# Mutating a minibinder against pistachio vicilin

A phenylalanine sits among the hydrophobic side chains of the target's β-strands, and the binder's first helix lies across its ring. The target is the cupin type-1 domain of vicilin Pis v 3.0101 from Pistacia vera, and the binder is an 85-residue minibinder. All structures and changes in binding described here are predicted, not measured.

Target sequence: TFNLFKKDPSQSNNYGQLFESEFKDYPPLQELDIMVSYVNITKGGMSGPFYNSRATKIAIVVSGEGRLEIACPHLSSSKNSGQEKSGPSYKKLSSSIRTDSVFVVPAGHPFVTVASGNQNLEILCFEVNAEGNIRYTLAGKKNIIEVMEKEAKELAFKTKGEEV

Starting binder: GDYFYFSDPYLQEILAFGLVLAVVYNDDSNVVDKSQIRRALKILRLFDPDVESVEVEKSEDTVYIRIKKKSGEIFEKTFKYKKPS

Computed backbone of the complex, before any changes:
């Protein structure tokens, strides 16, 4: 019997925990090329930004509420006659999400999920086309809050260092 | 182990629905064909051989899933979903 929560989390910090399956944990997932993951985002926190190189994520919110933001770099227009608008504009899908919401993040699309201030946001995820997928974190060494509103930047400045 | 398992019954139910969603996923299409339904049934029966049938109906922003067991139990749920267009 495989229980995802008995694995060591692959990430664990002040903003939450991430548990991820591997094919060796439950081989039938390999035949389907699916990875299952569970993220528990601490209230007031966020996950991301990152994108998957190959996998599409199908995500179901199992508890809490919050916001989803997806950067969609390729879908600005379908006009084949072209037209020189002011170059490609990046589109952003922004949405509230809550228990029972389902969302889909295609490969190559950076995204974030943000928990509300009053409850953890817990999401069960299914990556299809999982074999060989790589998750690319976009924040580097900077705080990953640049895509967030001002409140997230203010969290980065909340330190006790100003007393000493 | 033999089964993918959550001790919380709600999470176990959501796992079943999520596996169905993952198996029947198709970019830019609301159509679910018979082969996807057969694959979904096959994976569900790995967890519970008493699963008799699975039905999926997709629309612009919702997905309805109904799982029927031989015992007569029915597990059904409608999800509102969002995806880049």
């Amino acid at each position: 019997t495989f229980n995802l929560f008995k694995k060591d989390p692959s990430q664990s910090n002040n903003y939450g925990q991430l548990f991820e399956s591997e094919f060796k944990d439950y081989p039938p997932l390999q035949e389907l090329d699916i990875m299952v993951s569970y993220v528990n985002i601490t209230k007031g926190g966020m996950s991301g930004p990152f994108y998957n190189s190959r996998a599409t994520k199908i995500a179901i919110v199992v508890s809490g509420e919050g916001r989803l933001e997806i950067a969609c770099p390729h879908l600005s227009s379908s006009k084949n006659s072209g037209q020189e608008k002011s170059g490609p504009s990046y589109k952003k899908l922004s949405s509230s999400i809550r228990t029972d919401s389902v969302f889909v993040v295609p490969a190559g699309h950076p995204f974030v999920t943000v928990a509300s201030g009053n409850q953890n946001l817990e999401i069960l995820c299914f990556e299809v086309n999982a074999e060989g997928n790589i998750r690319y974190t976009l924040a580097g060494k900077k705080n990953i809050i640049e895509v967030m509103e001002k409140e997230a930047k203010e969290l980065a400045f909340k330190t006790k260092g100003e007393e000493v | 182990g033999d089964y993918f398992y959550f001790s919380d019954p709600y999470l176990q139910e959501i796992l079943a629905f999520g596996l169905v969603l993952a198996v029947v996923y198709n970019d830019d299409s609301n159509v679910v064909d018979k082969s996807q339904i057969r694959r979904a049934l096959k994976i569900l029966r790995l967890f519970d051989p008493d699963v008799e049938s699975v039905e999926v109906e997709k629309s612009e922003d919702t997905v309805y899933i109904r799982i029927k067991k031989k015992s007569g139990e029915i597990f059904e749920k409608t999800f509102k979903y969002k995806k880049p267009s």

That phenylalanine is the target's Phe126. Elsewhere, the binder's opening loop follows the target's N-terminus, its helix 2 meets target Pro28 and Leu32, and its strand 3 pairs with target Val102 and Val104. Each trial mutates the current lead, initially the starting binder. Mutated residues always belong to the binder, and the residues they touch to the target.

## Trial 1: Leu15Tyr and Pro84Phe

Leu15 in helix 1 rests on Phe126, while Pro84 in the tail nestles among Ile70, Cys72, Pro106 and His109. Introduced into the binder, these mutations compromise predicted affinity and are dropped.

Tyr15 adds Val36, and Phe84 shifts to Leu68, Ile70 and Leu93. One or both rings are probably too bulky for the original fit.

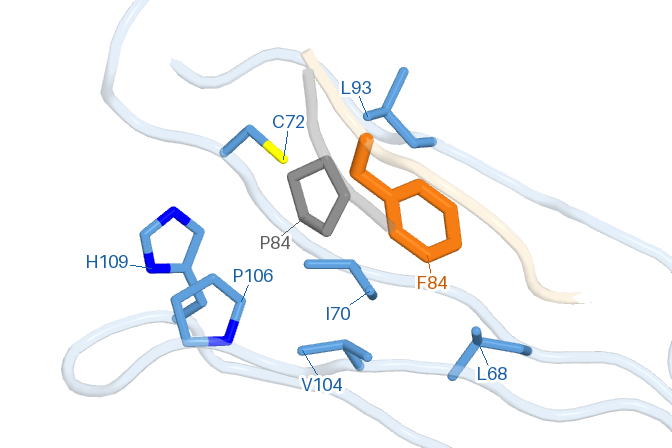
Pro84Phe, with the old side chain gray, the new one orange and target residues, including Leu68, Ile70 and Leu93, blue. The close-ups each come from a single predicted structure, whose polar contacts are dashed; only those that persist from model to model count as bonds in the text.

## Trial 2: Leu15Val, Tyr25Phe and Leu46Trp

In helix 1, Leu15 touches Phe126 and Tyr25 covers Thr56, Ile58 and Val104; Leu46 in helix 2 meets Pro28. Once the mutations are introduced, the modelled interaction persists about unaltered, so the current lead stays.

Val15 only grazes the target and Phe25 keeps just Val104, while Trp46 extends to Glu31 and Leu32. Gains and losses may cancel.

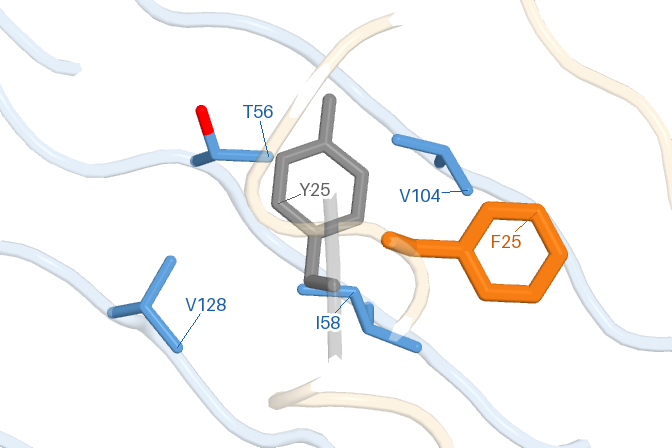
Tyr25Phe beside target Thr56, Ile58 and Val104.

## Trial 3: Gly1Tyr, Ile14Trp and Ile43Phe

The terminal Gly1 hardly reaches the target, Ile14 in helix 1 contacts Ile60 and Val62, and Ile43 in helix 2 contacts Leu32. With these aromatic replacements, the binder's predicted hold is essentially unchanged, and none is kept.

Tyr1 hydrogen-bonds to Thr1, Trp14 adds Asp100, and Phe43 adds Pro28 and Glu31. Helix 1 loses contacts further along, possibly offsetting the extra surface.

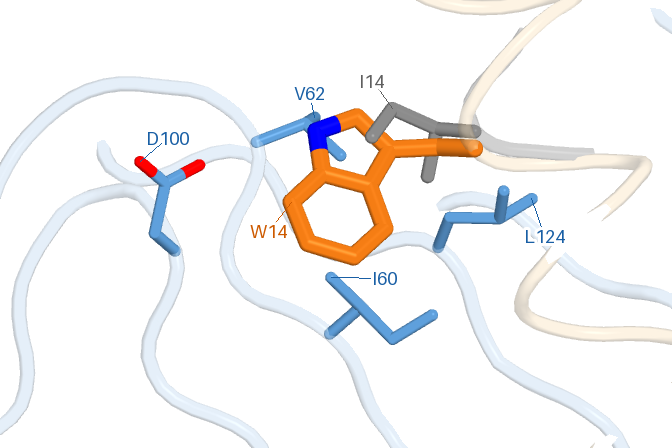
Ile14Trp near target Ile60, Val62 and Asp100.

## Trial 4: Phe4Tyr and Tyr81Trp

Phe4 in the opening loop lies among Phe2, Leu4, Tyr26, Leu29 and Val36, and Tyr81 in strand 3 touches Val102. The pair leaves computed affinity roughly conserved and is not carried forward.

Tyr4 trades that packing for backbone hydrogen bonds to Phe2 and Asn3, and Trp81 adds Val104. Binder Tyr3 now leans on target Phe2 and Tyr26, so a rearranged loop may compensate.

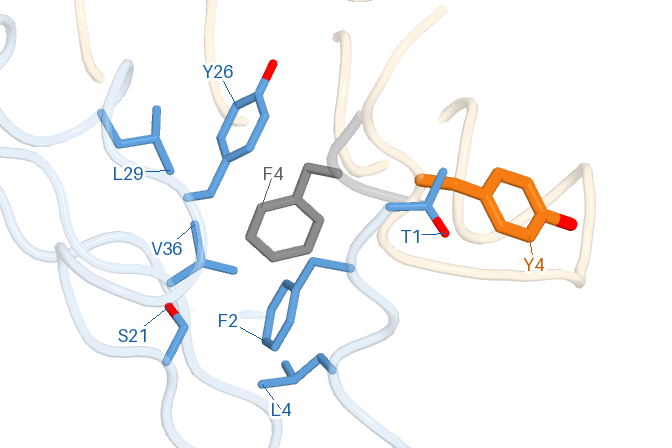
Phe4Tyr with target Phe2, Leu4, Tyr26 and Leu29.

## Trial 5: Tyr3His and Gly18Tyr

Tyr3 in the opening loop shares a backbone hydrogen bond with Phe2, and Gly18 in helix 1 skims Ile60 and Phe126. Once both are replaced, the predicted interaction weakens sharply, and the variant is discarded.

The binder cannot be placed reliably, so there are no new contacts to inspect. Glycine plausibly lets the helix approach so closely that tyrosine has no room, although His3 may also contribute.

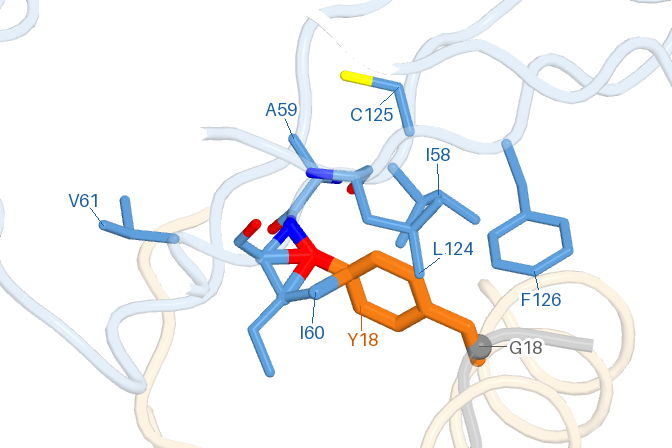
Gly18Tyr with target Ile58, Ile60, Leu124 and Phe126.

## Trial 6: Ile14Lys, Lys82Ile and Lys83Arg

Ile14 sits against Ile60 and Val62. Lys82 in strand 3 hydrogen-bonds to Ser95 and touches Phe103, and Lys83 just beyond it touches Val104. With these mutations, the predicted hold tightens, and the variant becomes the current lead.

Lys14 forms a salt bridge with Asp100. Ile82 keeps the backbone pairing and adds the hydrophobic Leu93, while Arg83 stays on Val104. Both the charge pair and the strand-favoring isoleucine could help, but their effects are not separated.

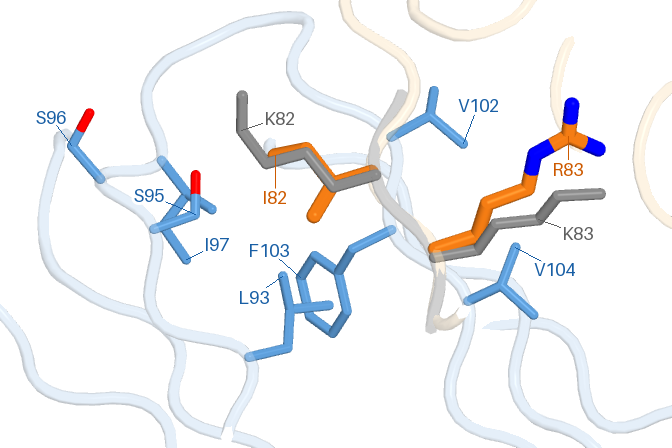
Lys82Ile and Lys83Arg alongside target Leu93, Ser95, Phe103 and Val104.

## Trial 7: Tyr25Leu and Ile43Leu

Tyr25 covers Thr56, Ile58 and Val104, and Ile43 meets Leu32. Introduced together, the leucines slightly improve predicted affinity and join the current lead.

Leu25 retains Ile58 and Val104, and Leu43 retains Leu32. Binder Asn26 now reaches target Val128, and the backbone of binder Leu46 hydrogen-bonds to target Tyr26. The helices may settle a little better, despite some lost contacts elsewhere.

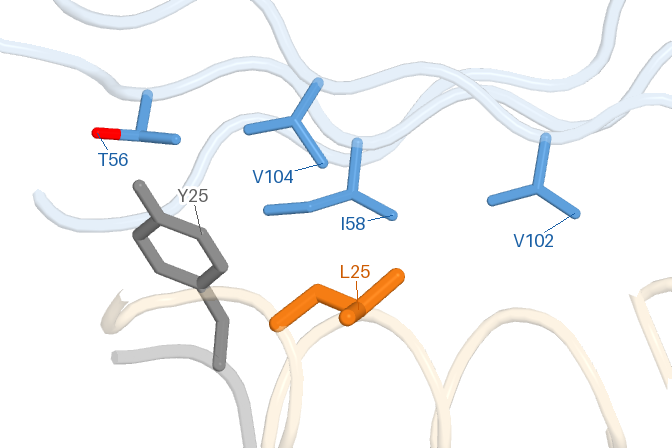
Tyr25Leu next to target Thr56, Ile58 and Val104.

## Trial 8: Ser7Asp and Asn26Ala

Ser7 in the opening loop hydrogen-bonds to Asn3, and Asn26 in helix 1 touches Val128. Once they are mutated, the computed interaction persists much as before, and the current lead stands.

Asp7 and Ala26 preserve those same contacts, which probably explains why little changes.

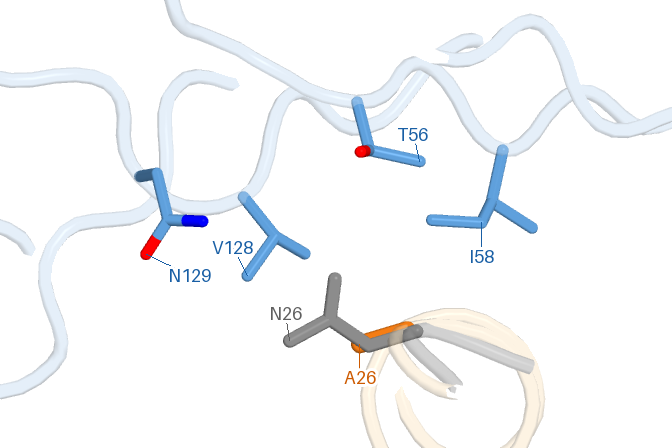
Asn26Ala near target Val128 and Asn129.

## Trial 9: Asp2Thr and Leu19Ala

Asp2 in the opening loop hydrogen-bonds to the backbone of Thr1, and Leu19 in helix 1 leans on Phe126. With this pair, the modelled hold tightens slightly, and both mutations enter the current lead.

Thr2 makes a backbone hydrogen bond to Tyr26, while Ala19 merely brushes Phe126. Helix 2 gains packing against target Tyr26, Pro28 and Leu32, which may outweigh that loss.

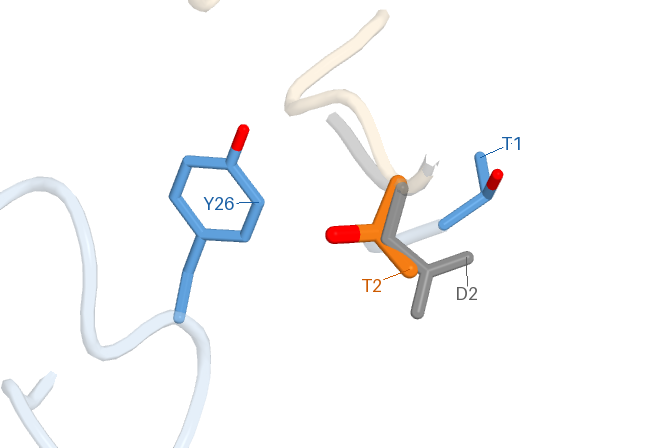
Asp2Thr with target Thr1 and Tyr26.

## Trial 10: Thr2Ser and Tyr5Ile

Thr2 bonds to Tyr26, and Tyr5 in the same loop lies along Thr1, Phe2 and Asn3. The substitutions give a predicted affinity that is about conserved, and neither is kept.

Ser2 adds a hydrogen bond to Thr1, and Ile5 packs only against Thr1. Both retain their backbone hydrogen bonds, which may matter more here than the side chains.

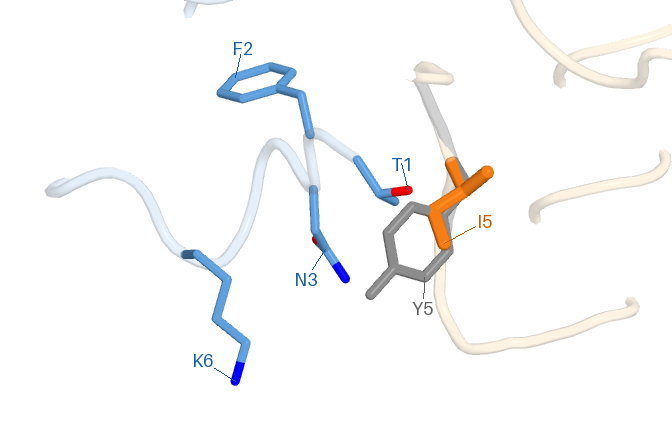
Tyr5Ile beside target Thr1, Phe2 and Asn3.

## Trial 11: Ala16Leu, Asn26Ala and Pro84Val

Ala16 in helix 1 has no lasting target contact, Asn26 touches Val128, and Pro84 meets Ile70, Cys72, Leu93, Pro106 and His109. Once the mutations are in place, the predicted interaction is essentially unaltered, so the current lead remains.

Leu16 stays clear of the target and Ala26 keeps Val128. Val84 gives up Pro106 and His109, suggesting that a compact side chain can manage without them.

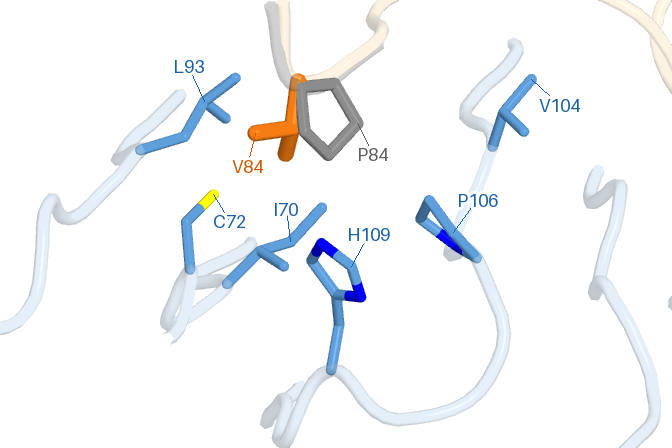
Pro84Val with target Ile70, Cys72, Leu93 and Pro106.

## Trial 12: Phe4Trp and Leu43Trp

Phe4 occupies the hydrophobic patch that includes Leu29 and Val36, and Leu43 touches Leu32. With tryptophan at both positions, the predicted hold loosens, and the pair is dropped.

Trp4 adds Ser21, and Trp43 spreads to Leu29, Ile34, Val36 and Phe126, but binder Tyr5 and Phe6 lose contacts. The large rings share a patch and may crowd it, displacing the loop.

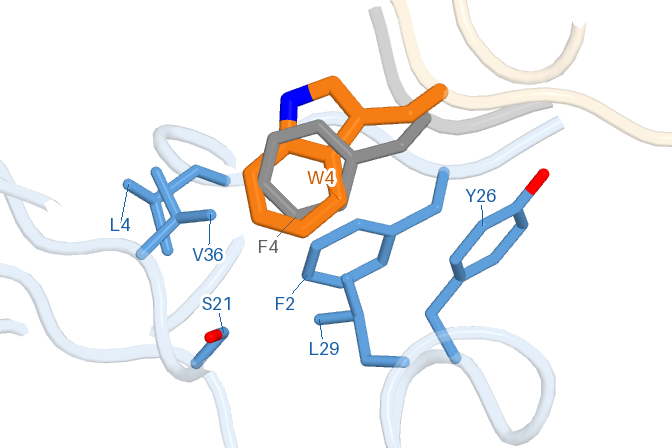
Phe4Trp among target Ser21, Tyr26, Leu29 and Val36.

## Trial 13: Tyr5Ser and Phe79Gln

Tyr5 lies along the target's N-terminus, and Phe79 in strand 3 covers Ile60 and Val102. Introduced into the binder, these polar residues roughly conserve computed affinity and are not adopted.

Ser5 keeps the backbone bond to Phe2. Gln79 still touches Val102 and hydrogen-bonds to the backbone of Asp100, perhaps repaying the lost packing.

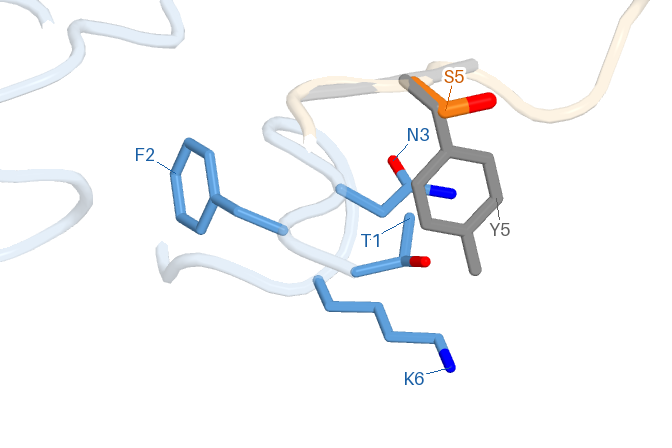
Tyr5Ser near target Thr1, Phe2 and Asn3.

## Trial 14: Arg39His and Ile82Val

Arg39 in helix 2 touches Leu32 and hydrogen-bonds to its backbone, while Ile82 contacts Leu93 and Phe103. With both mutated, the modelled hold is about unchanged, and the current lead stays.

His39 makes no stable contact, and Val82 loses Leu93 but keeps Phe103 and the strand pairing. The lost contacts seem either dispensable or balanced by small gains elsewhere.

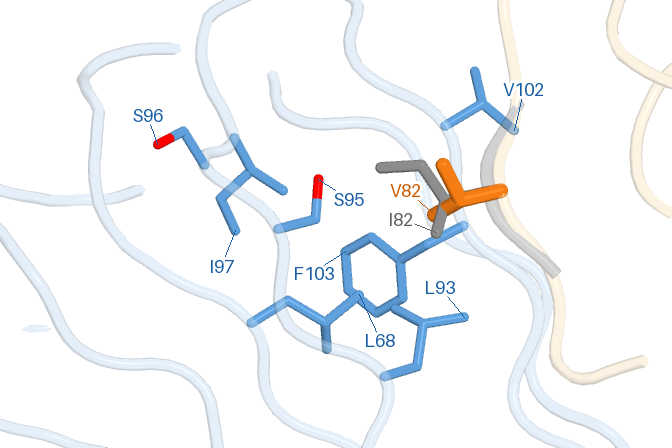
Ile82Val beside target Leu93, Val102 and Phe103.

## Trial 15: Leu25Arg and Pro84Ile

Leu25 rests on Ile58 and Val104, and Pro84 sits in its niche by Ile70 and His109. Once these mutations are introduced, the predicted interaction weakens, and they are set aside.

Arg25 scarcely reaches its hydrophobic neighbors, and Ile84 loses Ile70 and His109. Binder Ile82 also loses its backbone bond to target Val104. A charge on a nonpolar patch, a displaced tail, or both could be responsible.

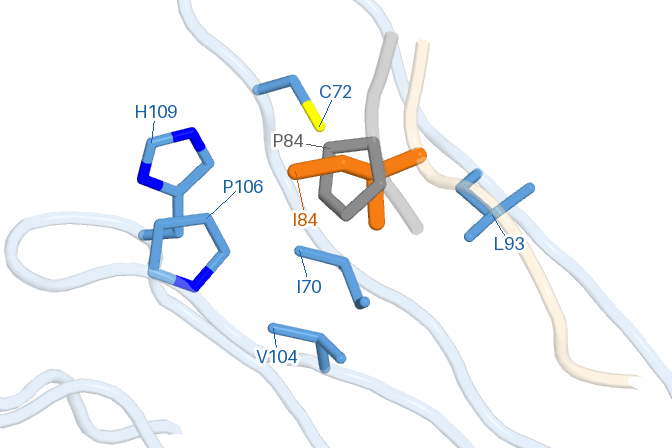
Pro84Ile with target Ile70, Cys72, Pro106 and His109.

## The resulting design

The best design comes from trial 9 and carries Asp2Thr, Ile14Lys, Leu19Ala, Tyr25Leu, Ile43Leu, Lys82Ile and Lys83Arg. It is predicted to bind far better than the start, with a confidently modelled interface.

Final binder: GTYFYFSDPYLQEKLAFGAVLAVVLNDDSNVVDKSQIRRALKLLRLFDPDVESVEVEKSEDTVYIRIKKKSGEIFEKTFKYIRPS

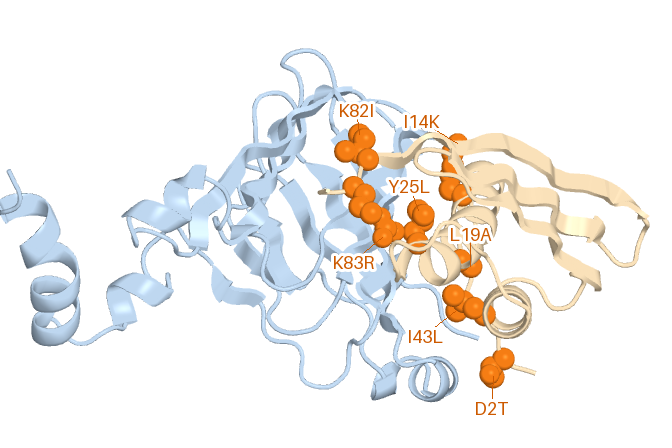
The final complex, with the target pale blue, the binder pale orange and side chains that differ from the start as orange spheres.

## What this target wants from a binder

The predictions favor close hydrophobic packing flanked by backbone pairing, though grouped mutations make each positional preference an inference. In the binder's opening loop, Phe4 and Phe6 supply aromatic packing, while position 5 tolerates varied side chains. Helix 1 suits leucine at 11, 15, 21 and 25, small residues at 18 and 19, and lysine at 14 opposite target Asp100. Helix 2 covers the target's Pro28 to Leu32 stretch with Leu43 and Leu46. Strand 3 favors a β-branched hydrophobic residue at 82, paired with target Val102 and Val104, followed by a compact proline or valine at 84 in the tail.

Above all, the predictions argue against bulk at binder position 18, tested only alongside Tyr3His. They also disfavor tryptophans at both 4 and 43, aromatic rings at both 15 and 84, and arginine at 25 combined with isoleucine at 84. On this surface, a larger side chain that touches more of the target does not by itself improve predicted binding.